# Side-chain replacements in a nanobody against a bacterial DUF4160 domain-containing protein

Target sequence: MAFNLKLPSLLAKMRWKVKIRDKERVEDPHFTIIRGTTTWRVGLRDGRFLDSGSWKDMPEDLRTVVQANLGRLRAAWDRMYPHNPVSGGEAGQDD

Starting nanobody: QVQLQESGGGLVQAGGSLRLSCAASGNVIRRYFNGWYRQAPGKEREFVAAISIDDVTFYADSVKGRFTISRDNAKNTVYLQMNSLKPEDTAVYYCASAFEQYWGQGTQVTVSS

This is the structural model for those sequences.
Amino acid sequence: MAFNLKLPSLLAKMRWKVKIRDKERVEDPHFTIIRGTTTWRVGLRDGRFLDSGSWKDMPEDLRTVVQANLGRLRAAWDRMYPHNPVSGGEAGQDD
Amino acid sequence: QVQLQESGGGLVQAGGSLRLSCAASGNVIRRYFNGWYRQAPGKEREFVAAISIDDVTFYADSVKGRFTISRDNAKNTVYLQMNSLKPEDTAVYYCASAFEQYWGQGTQVTVSS
């Protein structure tokens, strides 16, 4: 089952969602930020956007909620993908 | 091996300022998500400030307008400028890198009234 992070009601009314999808097989650990039909995947090891996107595009309230709940997001990934845990890889491999 | 070392803590009167530094071995400060956390006695560790790999800054509500996070990639160092300090800011301050994968040992900040 997918994990959905609870957001303040204003963000939810503006169609923001933050979730961990339940059908990832080979991708690096990540969570997904959604606004309406637009999605952004963000790496749980380093906070990089896996596709296009930037933290500049995110509402300040959303950034704060995500930052306050990084532990919950990582734990949810590890429960859903126990064979590909967040701690199973290294940050810094891209440079 | 990543190692983070905080410095710049100390005793300061309310209303004063301090600048904390977090120096890193390797390149974990450069173009990484870096942050500052703090823990007061008897309380859980809480988020203070972070700077993303694209230099977007994040702050806890309790420090907005008073604290400024910055990064100097040439020195592999992240800074926390703390102004208008209050006794409530008293805590051990920790730096973290790579989305909380690496942690320093902490530096004590004490703000007297």
């Amino acid at each position: 089952m997918a994990f959905n992070l609870k957001l303040p009601s204003l963000l939810a009314k503006m169609r923001w969602k933050v979730k961990i999808r339940d059908k990832e097989r080979v991708e690096d650990p990540h969570f997904t930020i959604i606004r309406g039909t637009t999605t952004w995947r963000v790496g749980l090891r380093d906070g990089r956007f896996l596709d296009s996107g930037s933290w500049k595009d995110m509402p300040e309230d959303l950034r704060t909620v995500v930052q306050a709940n990084l532990g919950r997001l990582r734990a949810a990934w590890d429960r859903m993908y126990p064979h590909n845990p967040v701690s199973g890889g290294e940050a810094g491999q891209d440079d | 091996q990543v190692q983070l070392q905080e410095s710049g803590g100390g005793l300061v009167q309310a209303g004063g300022s301090l600048r904390l530094s977090c120096a890193a071995s390797g390149n974990v400060i450069r173009r990484y998500f870096n942050g500052w956390y703090r823990q007061a006695p008897g309380k859980e560790r809480e988020f203070v400030a972070a700077i993303s790999i694209d230099d977007v800054t994040f702050y806890a509500d309790s420090v907005k307008g008073r604290f400024t996070i910055s990064r100097d990639n040439a020195k592999n160092t992240v800074y926390l400028q703390m102004n208008s300090l209050k006794p409530e800011d008293t805590a051990v301050y920790y730096c973290a890198s790579a989305f909380e994968q690496y942690w320093g040992q902490g530096t004590q900040v004490t703000v007297s009234s």

The site combines a helical face of the target (W55, E60, R63, Q67, L70) with the L44 to F49 loop and a second loop around G92. The binder's CDR1 and CDR2 meet the first loop and the helices, while F99 in CDR3 lies among target F31, L44, D46, G47 and L70. Numbering is sequential along each chain, not by an antibody scheme.

All structures and binding outcomes are computed predictions, with no measurements behind them. Each candidate carries replacements in the incumbent, the best binder so far, and is compared with it.

## N to K at position 27, Y to I at 32, F to N at 33

Introduced into the starting design, these replacements produce essentially no net change in predicted binding. They remove binder Y32, which hydrogen-bonds to the target G92 backbone, and binder F33, which rests against target W55 and Q67. The candidate has no reliable pose to explain the tie, and the starting design stays.

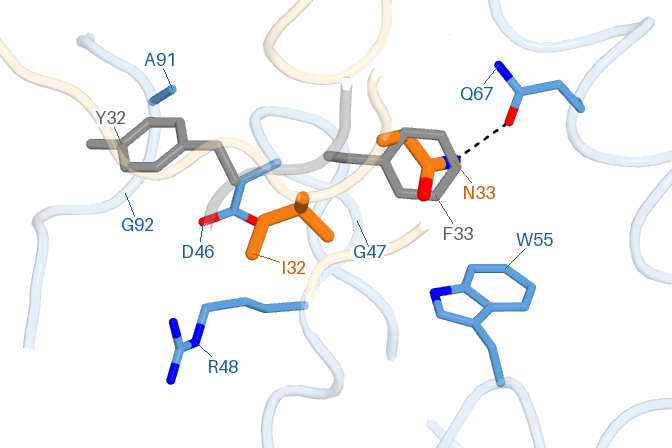
Binder Y to I at 32 and F to N at 33, with old side chains gray, new ones orange, and target residues including W55, Q67 and G92 blue. Here and below, any dashes link polar atoms that lie close in one sampled model; some don't hold up in repeat predictions, and the text doesn't count them.

## I to Y at position 53, E to Q at 100

After these replacements, the binder shows a large predicted gain in affinity and becomes the incumbent. Binder I53 touches only target R48, whereas Y53 also covers G47 and hydrogen-bonds to the F49 backbone. Binder Q100 keeps the contact with target L70 while shedding a charge. A ring with a polar tip plausibly suits the loop's exposed backbone, though either replacement may contribute.

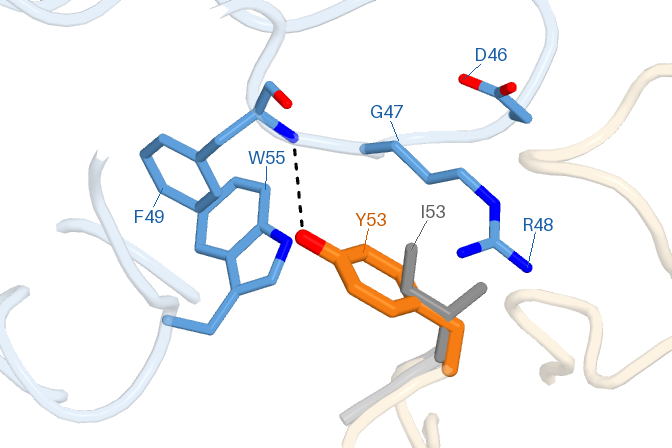
I to Y at 53, beside target G47, R48 and F49.

## Y to T at position 32, F to M at 33, F to T at 58

This candidate is predicted to be the stronger binder and replaces the incumbent. Binder Y32 has no stable contact by this stage, while T32 meets target D46. Binder M33 keeps target W55, leaves Q67 and forms a backbone-to-backbone hydrogen bond with D46. Binder T58 trades ring contacts with target W55 and Q67 for contact with T64 and a hydrogen bond to R63. Shedding three rings may allow a closer fit.

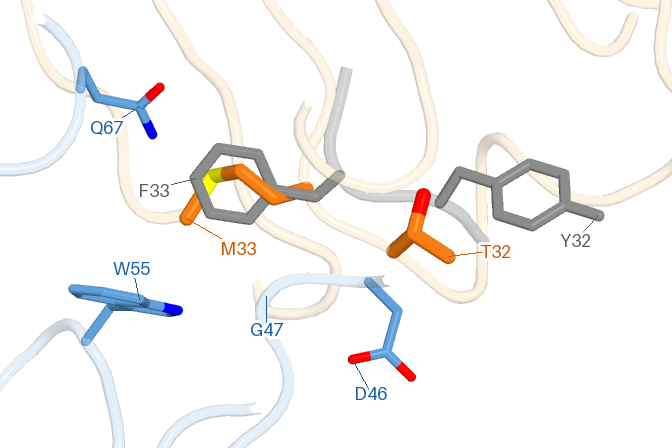
F to M at 33 and Y to T at 32, near target D46, W55 and Q67.

## Y to E at position 59, F to H at 99, Q to N at 101

These replacements sharply reduce predicted binding. In the incumbent, binder F99 contacts a largely hydrophobic patch, Q101 hydrogen-bonds to target R74, and the Y59 backbone bonds to target E60. No dependable pose emerges, but polar histidine may suit the patch poorly, and glutamate may repel E60.

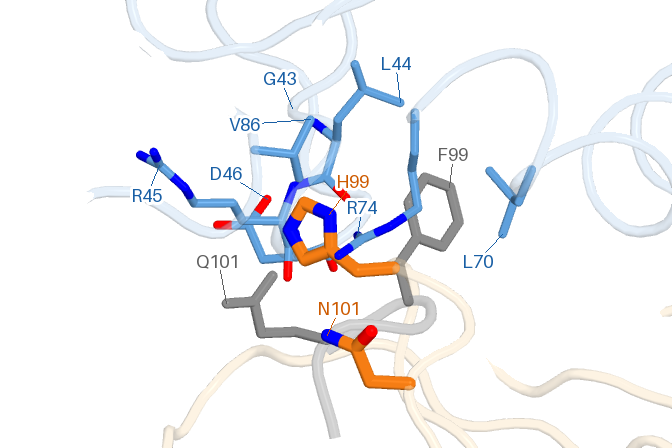
F to H at 99 and Q to N at 101, overlaid on the incumbent's pose near target L44, L70 and R74.

## A to I at position 50, T to M at 58

This pair produces a loss in predicted binding. Binder A50 touches target Q67, but the larger I50 finds no lasting partner. Binder M58 still lies against target R63 and T64, yet lacks the hydroxyl to hydrogen-bond with R63. Binder T57 also loses its bond to that arginine, and new contacts elsewhere apparently do not compensate.

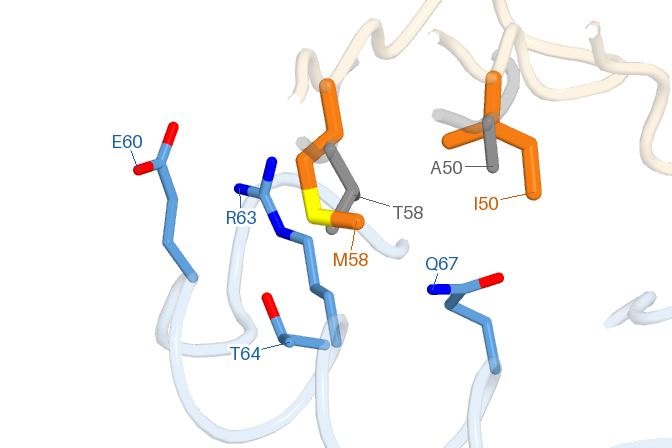
T to M at 58 and A to I at 50, near target R63, T64 and Q67.

## Y to V at position 53, D to N at 54

With these replacements, the binder shows a large predicted loss in affinity. Valine cannot reproduce the side-chain hydrogen bond from binder Y53 to target F49, and asparagine may alter the bond from binder D54 to target S54. The pose is too uncertain to confirm either.

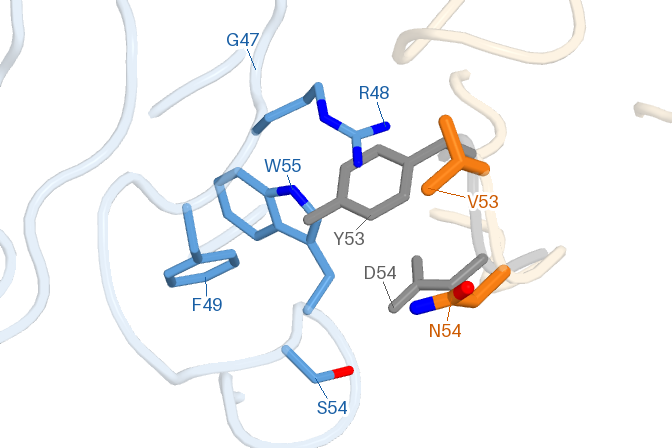
Y to V at 53 and D to N at 54, overlaid on the incumbent's pose near target R48, F49 and S54.

## M to P at position 33, T to F at 58

This candidate is modelled as much the weaker binder. Binder P33 touches target D46 and G47 but loses W55 and the backbone bond to D46, consistent with proline's missing amide hydrogen. Binder F58 regains ring contacts with target W55 and Q67 at the cost of the hydrogen bond to R63.

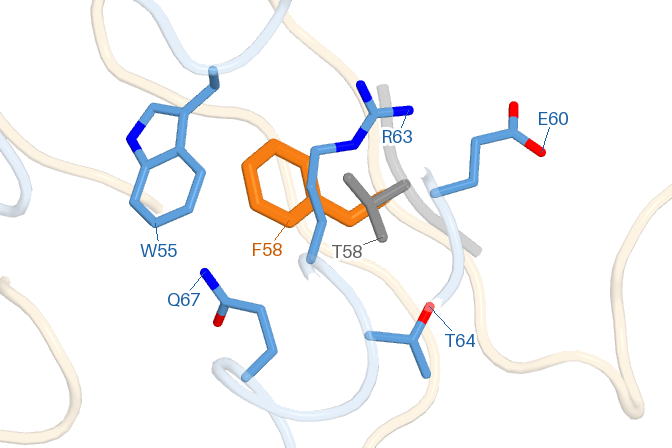
T to F at 58, near target W55, R63 and Q67.

## T to I at position 32, F to M at 99

The pair greatly reduces predicted binding and leaves no trustworthy pose. Binder T32 ordinarily touches target D46, and F99 spans the patch around target L44 and L70. Both replacements are hydrophobic, which suggests that shape or the threonine hydroxyl also matters.

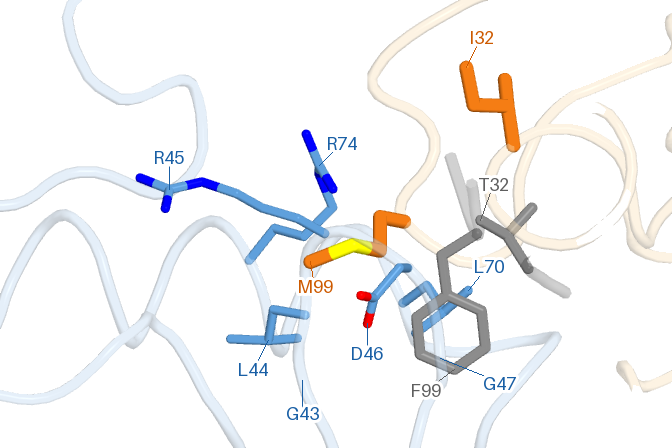
F to M at 99 and T to I at 32, overlaid on the incumbent's pose near target L44, D46 and L70.

## A to K at position 50, Y to K at 102

The two lysines produce a large loss in predicted binding, and the pose is unresolved. Binder Y102 only grazes target E90, whereas A50 sits against target Q67, where a long, charged side chain may not fit.

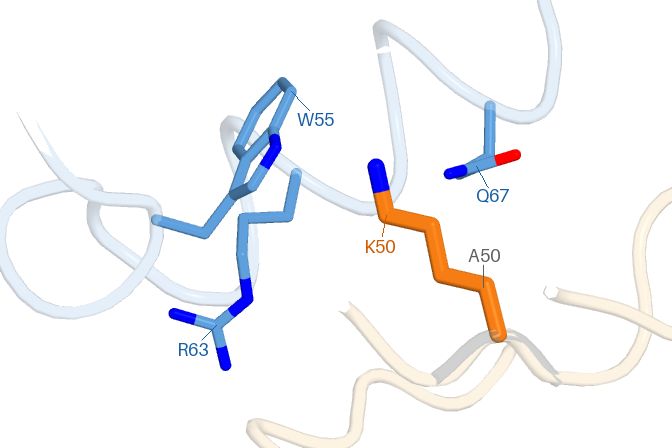
A to K at 50, overlaid on the incumbent's pose near target W55, R63 and Q67.

## S to F at position 52, D to E at 54, Y to L at 59

After these replacements, predicted affinity falls far below the incumbent's. Binder F52 extends the contact with target W55 to R63 and Q67, and binder E54 preserves the bond to target S54. Binder L59, however, loses the backbone bond to target E60. The added ring may displace CDR2, although the contacts do not explain so large a loss.

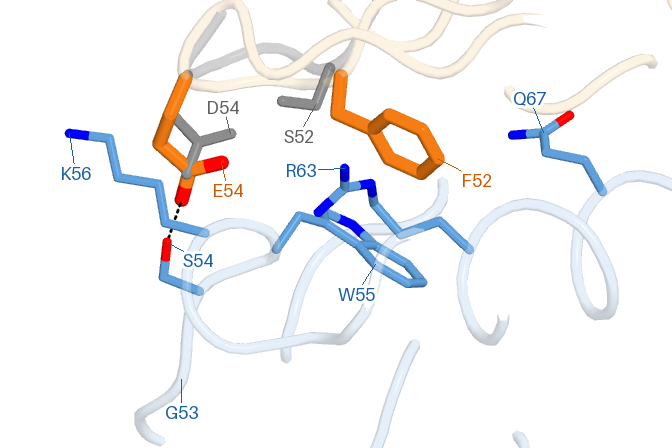
D to E at 54 and S to F at 52, near target S54, W55, R63 and Q67.

## M to Q at position 33, Y to T at 53

This candidate is expected to bind much more weakly and cannot be placed with confidence. Glutamine puts a polar group where binder M33 meets target W55, and threonine is probably too short to match the reach of binder Y53 to target F49.

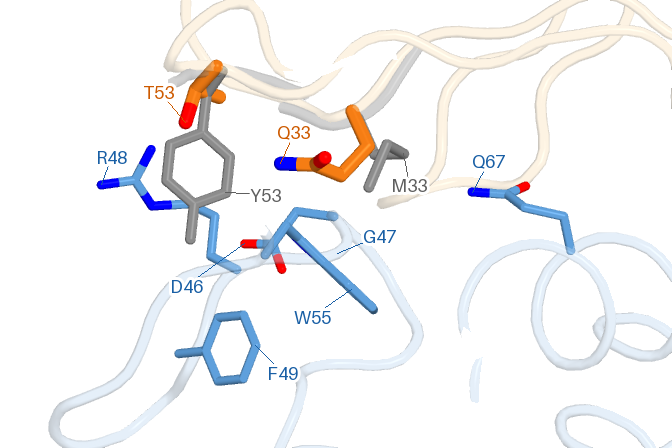
M to Q at 33 and Y to T at 53, overlaid on the incumbent's pose near target D46, F49 and W55.

## Y to L at position 53, V to K at 56

These replacements cut predicted binding steeply, again without a reliable pose. Leucine lacks the hydroxyl of binder Y53. Binder V56 lies against target W55, K56 and R63, so lysine there probably meets like charges.

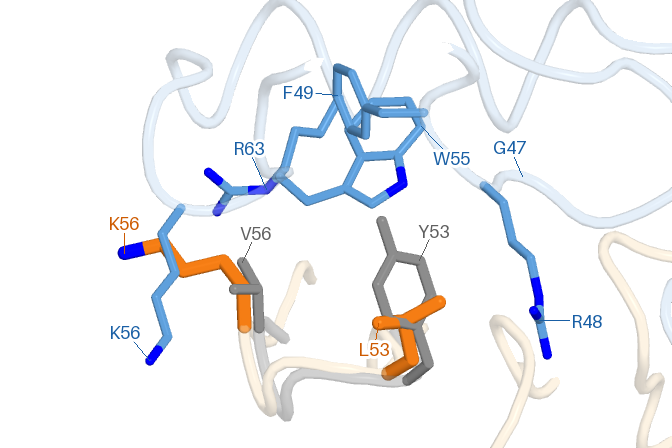
V to K at 56 and Y to L at 53, near target F49, W55, K56 and R63.

## Y to R at position 59, Q to W at 101

This pair produces a predicted loss in binding. Binder R59 merely brushes target E60 despite its opposite charge, and the backbone bond disappears. Binder W101 exchanges a hydrogen bond to target R74 for contacts with V86, S87 and A91, while binder F99 loses target W55. The new surface apparently does not repay those losses.

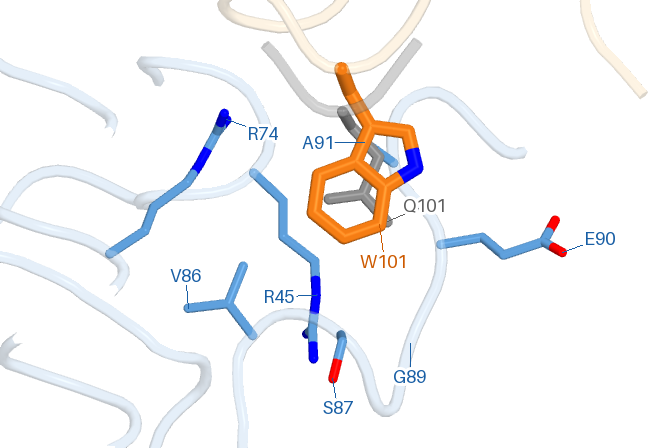
Q to W at 101, near target R74, V86, S87 and A91.

## T to F at position 32, S to D at 52, Y to N at 102

With these replacements, the binder shows lower predicted affinity. Binder F32 loses target D46, N102 has no steady partner, and D52 touches target W55 as serine does. The bonds from binder Y53 to target F49 and from binder D54 to target S54 also vanish, suggesting a shifted fit.

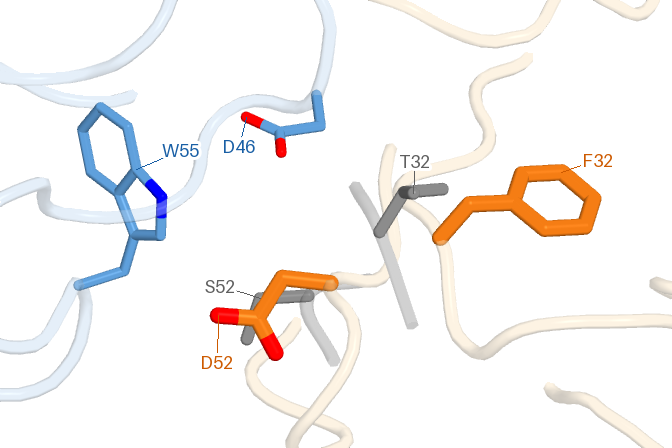
T to F at 32 and S to D at 52, near target D46 and W55.

## S to D at position 52, A to G at 98

This candidate is the stronger binder in the predictions and becomes the incumbent. Binder D52 keeps target W55, and G98, like alanine, only skims the target. Elsewhere, binder Q100 gains a hydrogen bond to target Q67 and binder T58 shifts from target T64 to E60, while binder D54 loses its bond to target S54. Glycine may let CDR3 settle, but the direct contacts do not explain the gain. D52 also appears in the preceding candidate, so its effect cannot be judged apart from its companions.

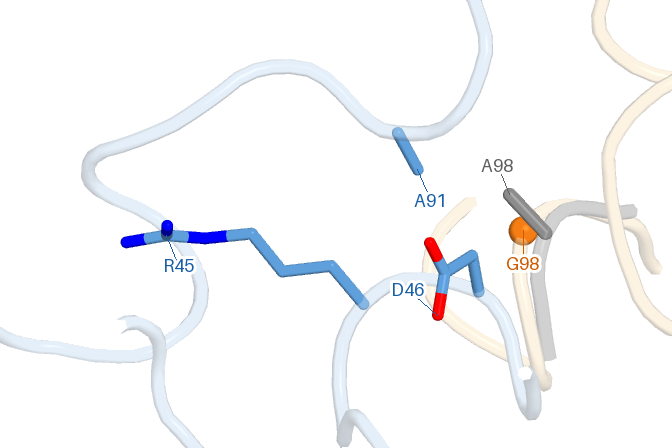
A to G at 98, near target R45, D46 and A91.

## D to E at position 52, Y to F at 59, Y to F at 102

These conservative replacements strongly reduce predicted binding. Binder E52 adds hydrogen bonds to target W55 and Q67, but binder M33 loses W55 and binder Y37 loses its bond to Q67, so the longer acid may compete with its neighbors. Binder F59 loses the backbone bond to target E60, and F102 loses the bond that tyrosine now makes to the target A91 backbone.

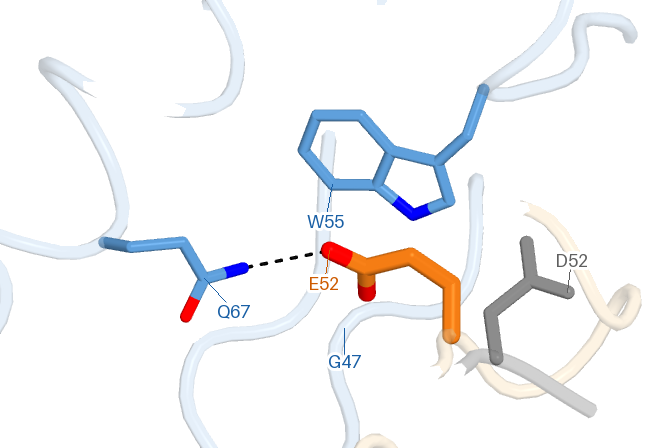
D to E at 52, near target W55 and Q67.

## V to I at position 28, M to E at 33

The pair produces a large predicted loss in binding. Binder position 28 stays marginal to target A91. Binder E33 keeps the backbone bond to target D46 and gains a salt bridge to R63 and a hydrogen bond to Q67, but leaves W55. These polar gains may not offset burying a charge and losing contact with the tryptophan.

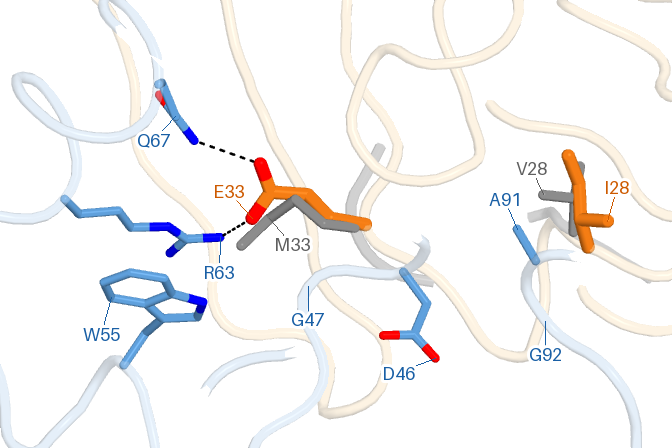
M to E at 33 and V to I at 28, near target W55, R63, Q67 and A91.

## R to K at position 31, T to F at 32, F to I at 99

After these replacements, computed affinity is below the incumbent's. Binder K31 keeps its backbone bond to target R48 and gains Q93 and a salt bridge to D95, while binder F32 adds target G92. Binder I99 retains target L44, G47 and L70 and bonds through its backbone to R45 and R74, but loses F31, D46 and W55. Poorer filling of this patch may outweigh the additions.

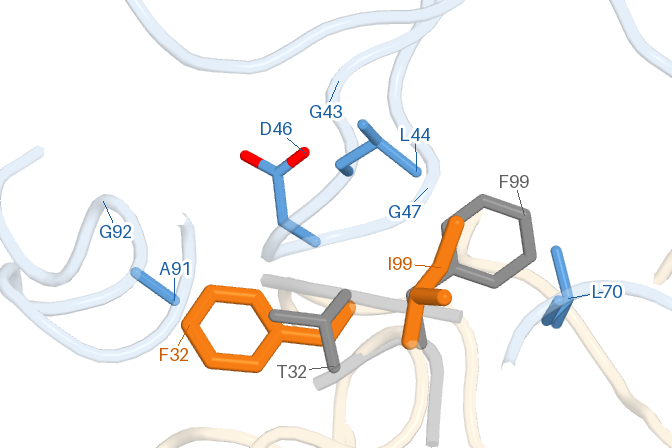
F to I at 99 and T to F at 32, near target L44, D46, L70 and G92.

## T to Y at position 32, Y to I at 53

This candidate, which restores two starting residues, is predicted to bind far more weakly. Binder Y32 gains hydrogen bonds to the backbone of target A91 and G92. Binder I53, however, loses target G47 and F49 and scarcely reaches R48, which seems the likelier cause.

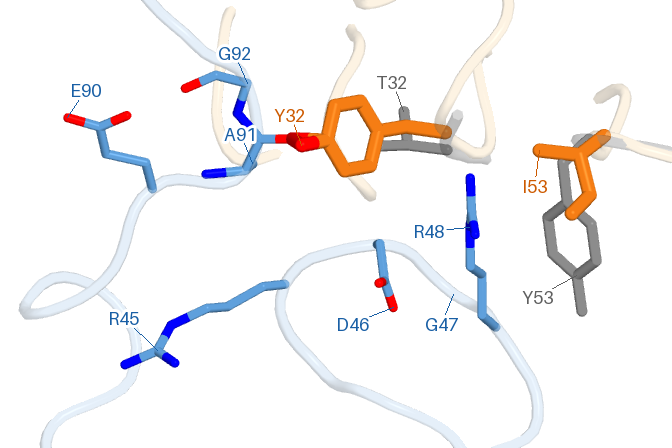
T to Y at 32 and Y to I at 53, near target G47, R48, A91 and G92.

## The resulting design and what the target favors

The best design carries T32, M33, D52, Y53, T58, G98 and Q100. It is predicted to bind far better than the start, with a confidently modelled interface.

Final sequence: QVQLQESGGGLVQAGGSLRLSCAASGNVIRRTMNGWYRQAPGKEREFVAAIDYDDVTTYADSVKGRFTISRDNAKNTVYLQMNSLKPEDTAVYYCASGFQQYWGQGTQVTVSS

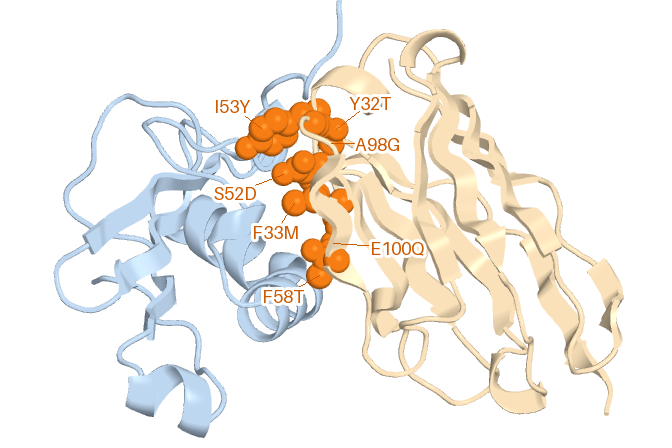
The whole final complex, with the target pale blue, the binder pale orange and side chains that differ from the start as orange spheres.

Because replacements always come in groups, these preferences are inferences. The predictions favor two aromatic anchors on the binder: tyrosine at 53, covering target G47 and R48 and bonding to the F49 backbone, and phenylalanine at 99, filling the patch around target F31, L44 and L70. Every candidate that gives up either fares worse.

Around target W55, they favor binder M33, a short side chain at 52 and uncharged V56. Compact binder residues fit best at 32, 50 and 98. Along the target helices, binder T58 supplies a hydroxyl for R63, Y59 accompanies a backbone bond to E60, and Y37 and Q100 bond to Q67, while binder Y102 reaches the target A91 backbone.

The predictions disfavor proline or glutamate at binder position 33, lysine at 50 or 56, and added bulk at 50 or 52. New hydrogen bonds and salt bridges bring no predicted benefit in candidates that also weaken the hold on target W55 or the L44 to F49 loop.